# Nanobody design review: an AsnC/Lrp ligand binding domain protein

The target was the transcription regulator AsnC/Lrp ligand binding domain-containing protein from Candidatus Bathyarchaeota archaeon.

Target sequence: MASAFVVIKVENREVEKVYADLVALSEVTEAHVIDGIYEVFLLVSTETMSAIEELVQKQIEQIEGVISTLTLIILDPDSKSTSEEIPLATAI

Starting nanobody, numbered sequentially along its chain: DVQLVESGGGLVQPGGSLRLSCAASESPLSSYNMAWYRQGPGEQRELVAVIFRGGATDYADSVKGRFTISRDNAKNMVYLLMSNLRPEDTAVYYCNRGPKGPWGQGTQVTVSS

This is the structural model for those sequences.
């Protein structure tokens, strides 16, 4: 699994339309309209890192009204999905 | 080419409640982010609520605290529970995977005293 934050700069008056297009993407697991240099903040999740790049380049950036994006790859030191799920098994 | 069928609309007094339903017959809705939209008289269609595949939800400011989107994956259904309804909530309500259709017939909600 690969995850990233993607922040999106949107043309004036297009934020609601762009937001609606973004939530249609099944890789988008959270989306927020924000106030700042960027107008929309996404959390995306895919199977691979290359899938994030493809999502951004071929889908997100192609949405009418998107000016630019910034992708922040989430580095998870415990990326084996074992946060608190691993039982004490330890003794091996 | 999934057909989505909305139901549960009706005439209700201000302050009342309704639960809208969205059904699909051929495709698991759990594979998609799902949303409710509405279109009032003479208005453009607007996004009202979204439920993401992972269970996170978001709402238009105009309905926050009054509407709740949910889904039941076993029944392949998405719901919109509307509480404390106001006349400005009067609209045809649609469910869809995104803003680009195809759109169903929708379900009319009318809030009038």

All structures and binding effects described here were predicted by computer, and none was measured.

## CDR2 and CDR3 at the target's helix and strand

With D58->N in CDR2, predicted affinity increased. The aspartate had hydrogen-bonded to target Y19, and asparagine kept that bond while adding one to the backbone of target A31. An amide can donate hydrogen bonds as well as accept them, which probably suited the exposed strand backbone. This mutant became the current lead.

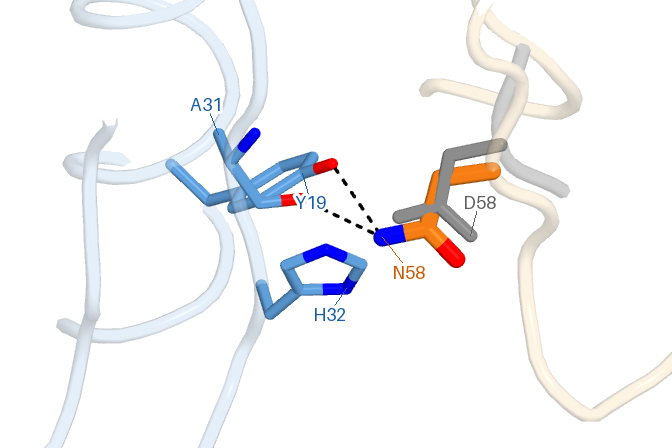
D58->N near target Y19, A31 and H32, with the old side chain gray, the new one orange and target residues blue. Here and below, any dashes link polar atoms that lie close in one sampled model; only those that persist from model to model count as bonds in the text.

The CDR3 mutant G98->Y was predicted to bind far more weakly. Glycine had only grazed A24 on the target's helix, and with tyrosine the binder could not be placed reliably. There may have been too little room for a ring, or the loop may have needed glycine's flexibility.

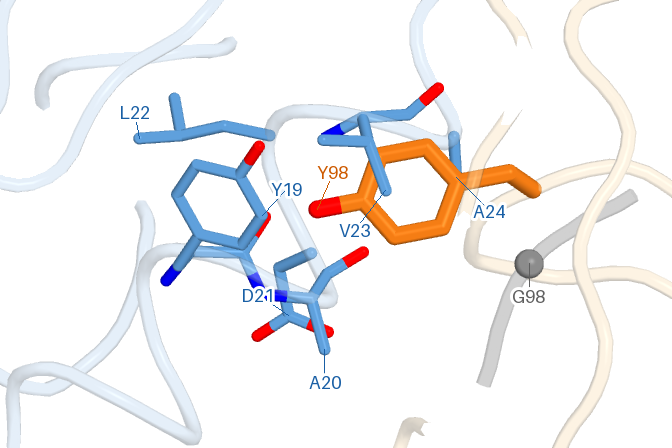
G98->Y laid onto the earlier pose, beside target residues Y19 to A24.

F52->G lowered predicted affinity sharply. This CDR2 phenylalanine had lain across target V23, V28, T29, E30 and A31, spanning helix, loop and strand. Removing it left no trustworthy pose, suggesting that the ring anchored the interface.

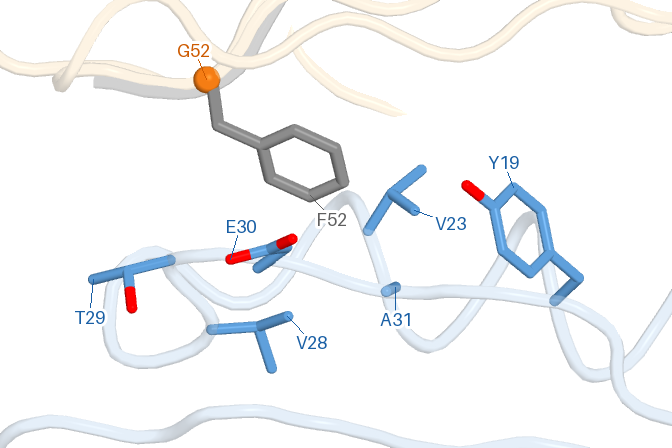
F52->G laid onto the earlier pose, facing target V23 and V28 to A31.

For F52->T, the predicted effect was strongly negative, and the binding geometry was again uncertain. A short, partly polar side chain presumably could not cover the surface that the broad ring had buried.

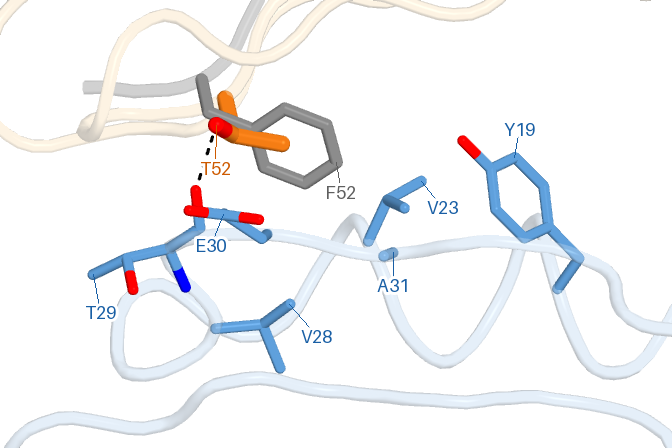
F52->T with target Y19, V23 and V28 to A31.

G54->P was predicted to stabilize the complex. Glycine had made no lasting contact, whereas proline rested against T29 on the target's strand. It may also have stiffened CDR2 close to F52. The mutation joined N58 in the current lead.

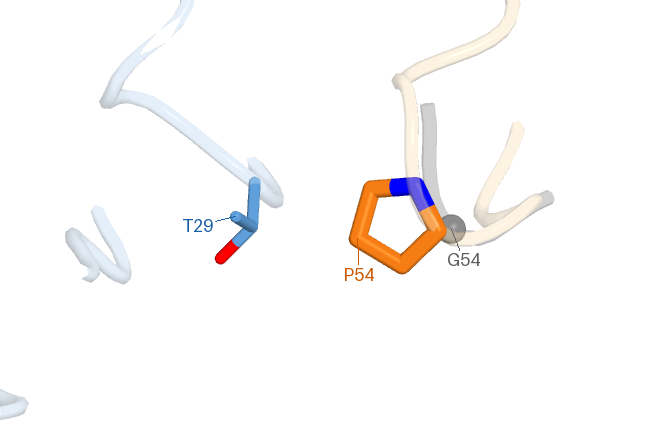
G54->P beside target T29.

## CDR1, the base of CDR3 and the CDR2 loop

S31->P in CDR1 left predicted affinity about the same. Serine and proline each only brushed S26 in the target's loop, so this position appeared peripheral. The current lead kept its serine.

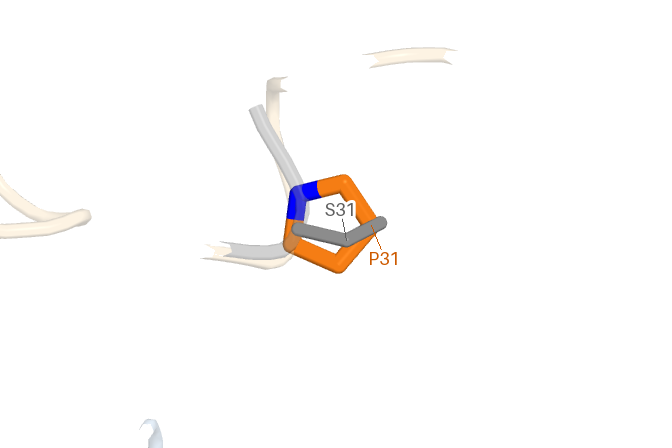
S31->P, with no target residue close enough to be drawn.

The charge reversal R97->D had a roughly neutral predicted effect and was not carried forward. This CDR3 arginine had been marginally in touch with target V23 and A24, and aspartate retained only the faint A24 contact. Neither had a charged partner on the target, which may explain the indifference.

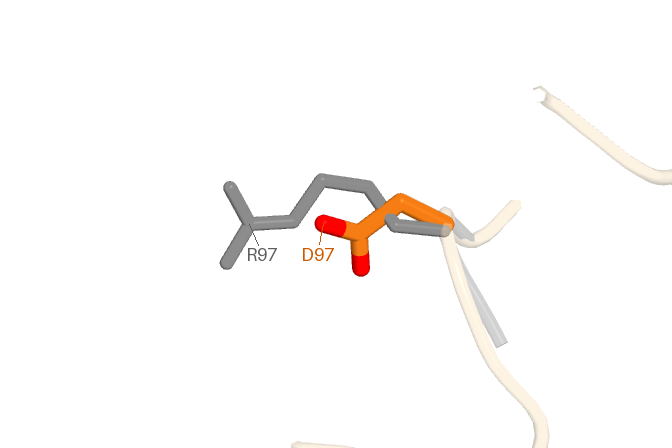
R97->D, with no target residue near enough to be shown.

F52->T, tried again now that the current lead carried P54, was still predicted to bind much more weakly. No dependable pose emerged, so the proline evidently could not make up for the ring's packing on target V23 and the strand.

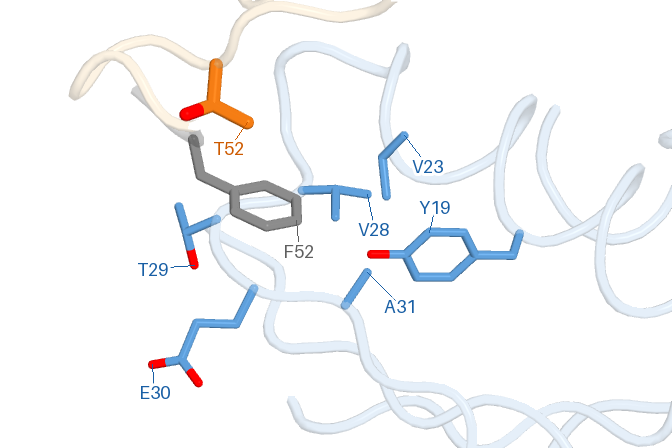
F52->T facing target Y19, V23 and V28 to A31.

Predicted affinity was far lower for F52->M + R53->K + P54->I. The original trio had supplied the aromatic anchor, arginine's packing and backbone hydrogen bond at target S26, and proline's contact with target T29. The mutant's placement was unresolved. Loss of the ring was a plausible cause given the single mutants, but methionine was not tested alone.

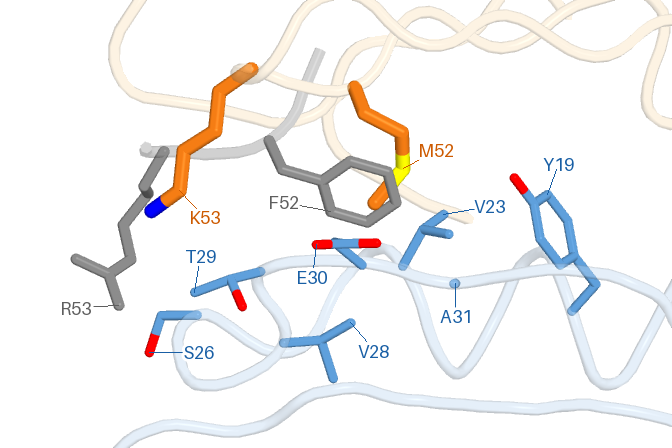
F52->M + R53->K near target V23, S26 and V28 to A31.

S31->E + N33->E + N58->R was predicted to destabilize the complex severely, and the binder took a different pose. Binder N33, in CDR1, had hydrogen-bonded to the backbone of target V23, L25 and V28; glutamate instead lay against target Y19 and V33. R58 exchanged the bonds to target Y19 and A31 for packing on target E16, K17 and A20, while binder E31 had no persistent contact. Both asparagines' hydrogen bonds disappeared together, so their shares could not be separated.

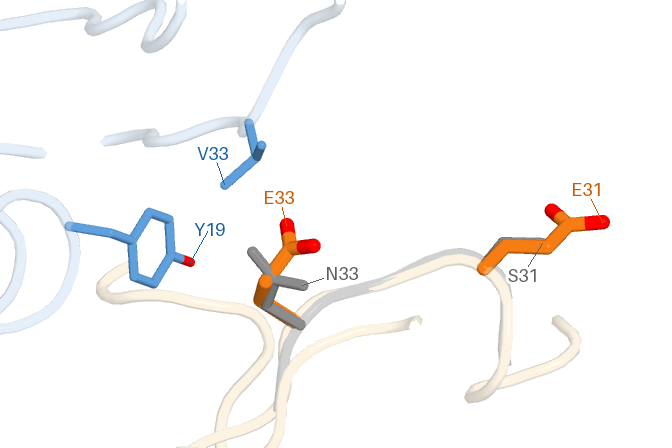
N33->E + S31->E with target Y19 and V33, the old binder laid onto the new pose.

With V50->A + R53->H + P54->I, predicted affinity decreased steeply. These CDR2 positions had contacted target V23, S26 and T29, respectively, and the mutant yielded no reliable arrangement of the complex. F52 alone was apparently insufficient when its surroundings changed, though no single mutation could be blamed.

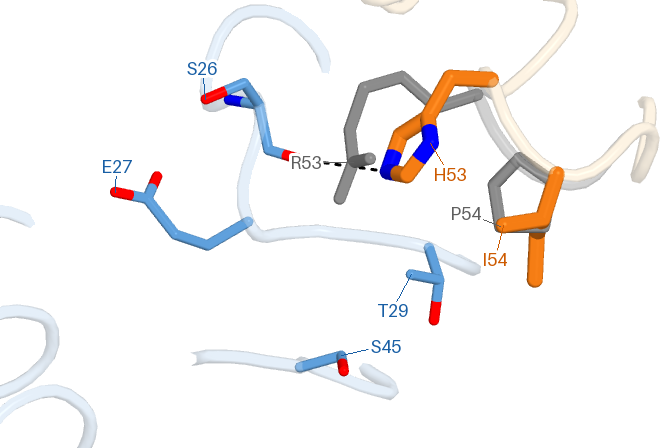
R53->H + P54->I near target S26, E27, T29 and S45.

## CDR3 and CDR1 along the helix

K100->N made no appreciable difference to predicted affinity, and the current lead stayed as it was. Lysine and asparagine both barely reached target D21, suggesting that the positive charge had contributed little.

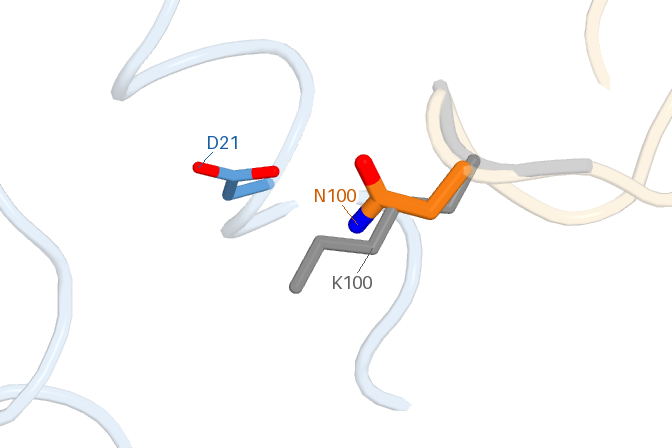
K100->N beside target D21.

The mutant P99->R was predicted to bind about as tightly as the current lead. Proline had packed against target A20 and D21. Arginine formed a salt bridge with D21, packed on target K17 and A20, and hydrogen-bonded to the K17 backbone. The richer contacts brought no net gain, perhaps because ordering and desolvating a long side chain offset them. Proline was retained.

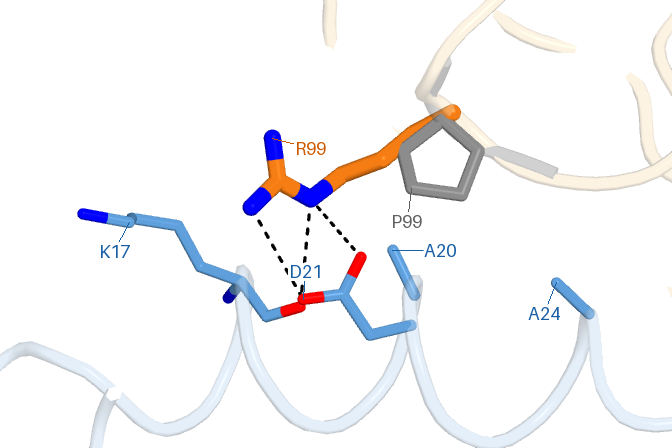
P99->R with target K17, A20, D21 and A24.

The predicted effect of R53->K + N58->S + P99->Q was strongly negative. Lysine lost arginine's hydrogen bond and hardly touched target S26. Serine still bonded to target Y19 but no longer to the A31 backbone, while glutamine packed on target A20 and hydrogen-bonded to D21. The weakened CDR2 contacts offered a possible explanation, although the three mutations were not separated.

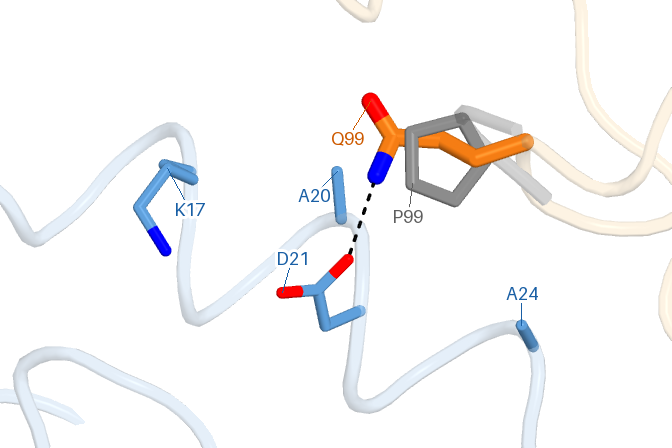
P99->Q with target K17, A20, D21 and A24.

N33->R caused a large decrease in predicted affinity and left the pose in doubt. The compact amide had bonded to the backbone of target V23, L25 and V28, where the helix runs into a loop. Arginine can also donate hydrogen bonds, but it was probably too long to reproduce that geometry.

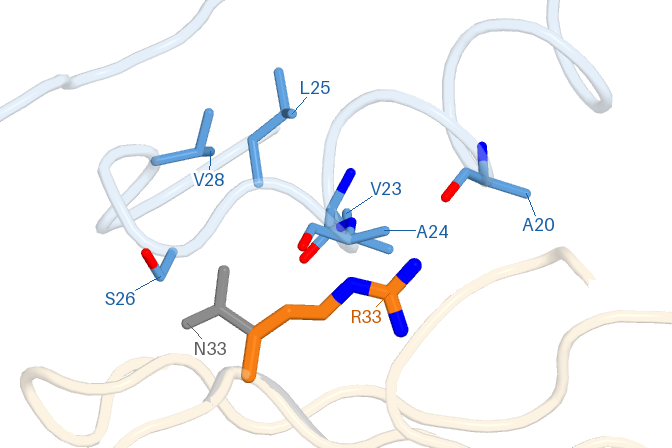
N33->R laid onto the earlier pose, near target V23 to S26 and V28.

G98->H was predicted to destabilize the complex greatly. Histidine packed on target A24, which glycine had only skimmed, but neighboring binder P99 left target A20 and D21 and shifted onto A24 as well. Together with the tyrosine mutant, this suggested that bulk at position 98 disturbed the fit of CDR3 against the helix.

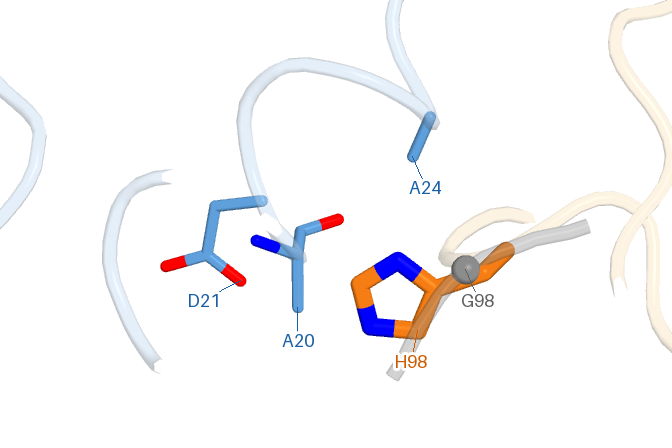
G98->H near target A20, D21 and A24.

## The S26 loop and the surface under CDR2

Predicted affinity was higher for R53->I + K100->D + G101->A. Isoleucine kept the packing on target S26 without arginine's hydrogen bond, showing that this bond was dispensable in this combination. D100 brought a negative charge close to target D21, normally unfavorable, and A101, like glycine, made no sustained contact. The contacts did not explain the gain, and no mutation could be credited individually. All three entered the current lead.

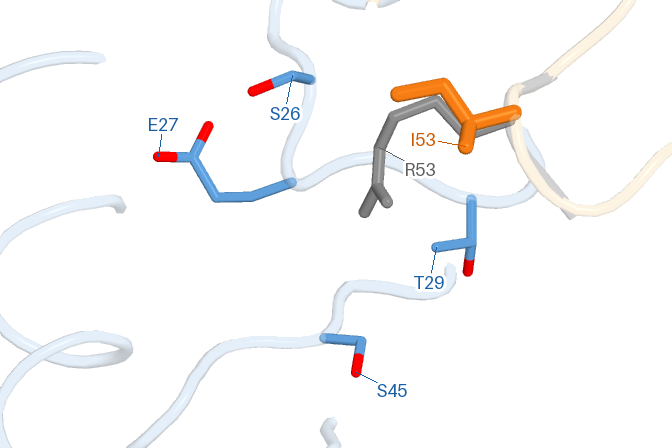
R53->I near target S26, E27, T29 and S45.

V50->T + F52->S + P99->T was predicted to bind far more weakly, and in a different pose. Packing by V50 on target V23, by F52 across the central patch and by P99 on the helix was gone. T50 only grazed target A91, outside the original site, and S52 and T99 found no steady partner. Replacing nonpolar side chains with small hydroxyl-bearing ones probably removed too much hydrophobic contact.

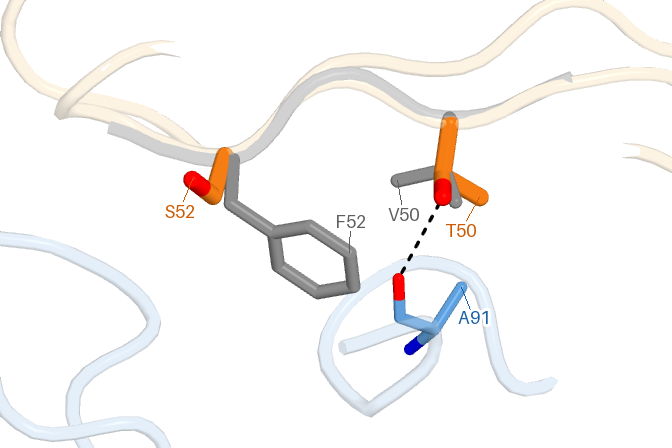
F52->S + V50->T with target A91, the old binder laid onto the new pose.

## The resulting complex

The best design overall carried R53->I + G54->P + D58->N + K100->D + G101->A. Its predicted affinity was much higher than that of the starting nanobody, and its interface was modelled with confidence.

Final sequence: DVQLVESGGGLVQPGGSLRLSCAASESPLSSYNMAWYRQGPGEQRELVAVIFIPGATNYADSVKGRFTISRDNAKNMVYLLMSNLRPEDTAVYYCNRGPDAPWGQGTQVTVSS

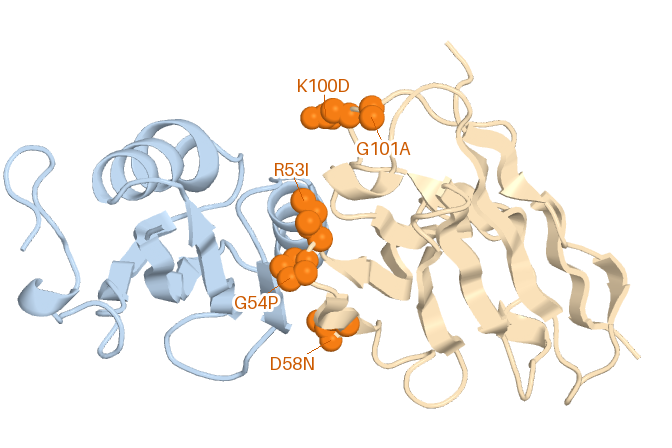
The whole final complex, with the target pale blue, the binder pale orange and side chains that differ from the start as orange spheres.

## What the target wants from a binder

The predictions favored a broad aromatic ring at binder position 52, covering target V23 and V28 to A31, and a compact amide at 33, bonding to the backbone of target V23, L25 and V28. Every mutant that altered either was predicted to bind much more weakly. Asparagine was preferred at 58, where it reached both target Y19 and the A31 backbone, and proline at 54, against target T29.

Nonpolar side chains surrounded these anchors in the final model: binder L47 on target Y19 and A20, V50 on V23, I53 on S26, A56 on E30, and P99 on A20 and D21. Binder positions 31, 97, 99 and 100 each tolerated a single substitution without predicted gain. Like charges remained close between binder E46 and target E16, and between binder D100 and target D21; relieving them in the final design was untested.

The predictions argued against shrinking F52, putting long charged side chains at 33, or replacing G98 with a ring. They favored preserving the aromatic anchor and the asparagines' backbone hydrogen bonds, with modest refinements around them in CDR2.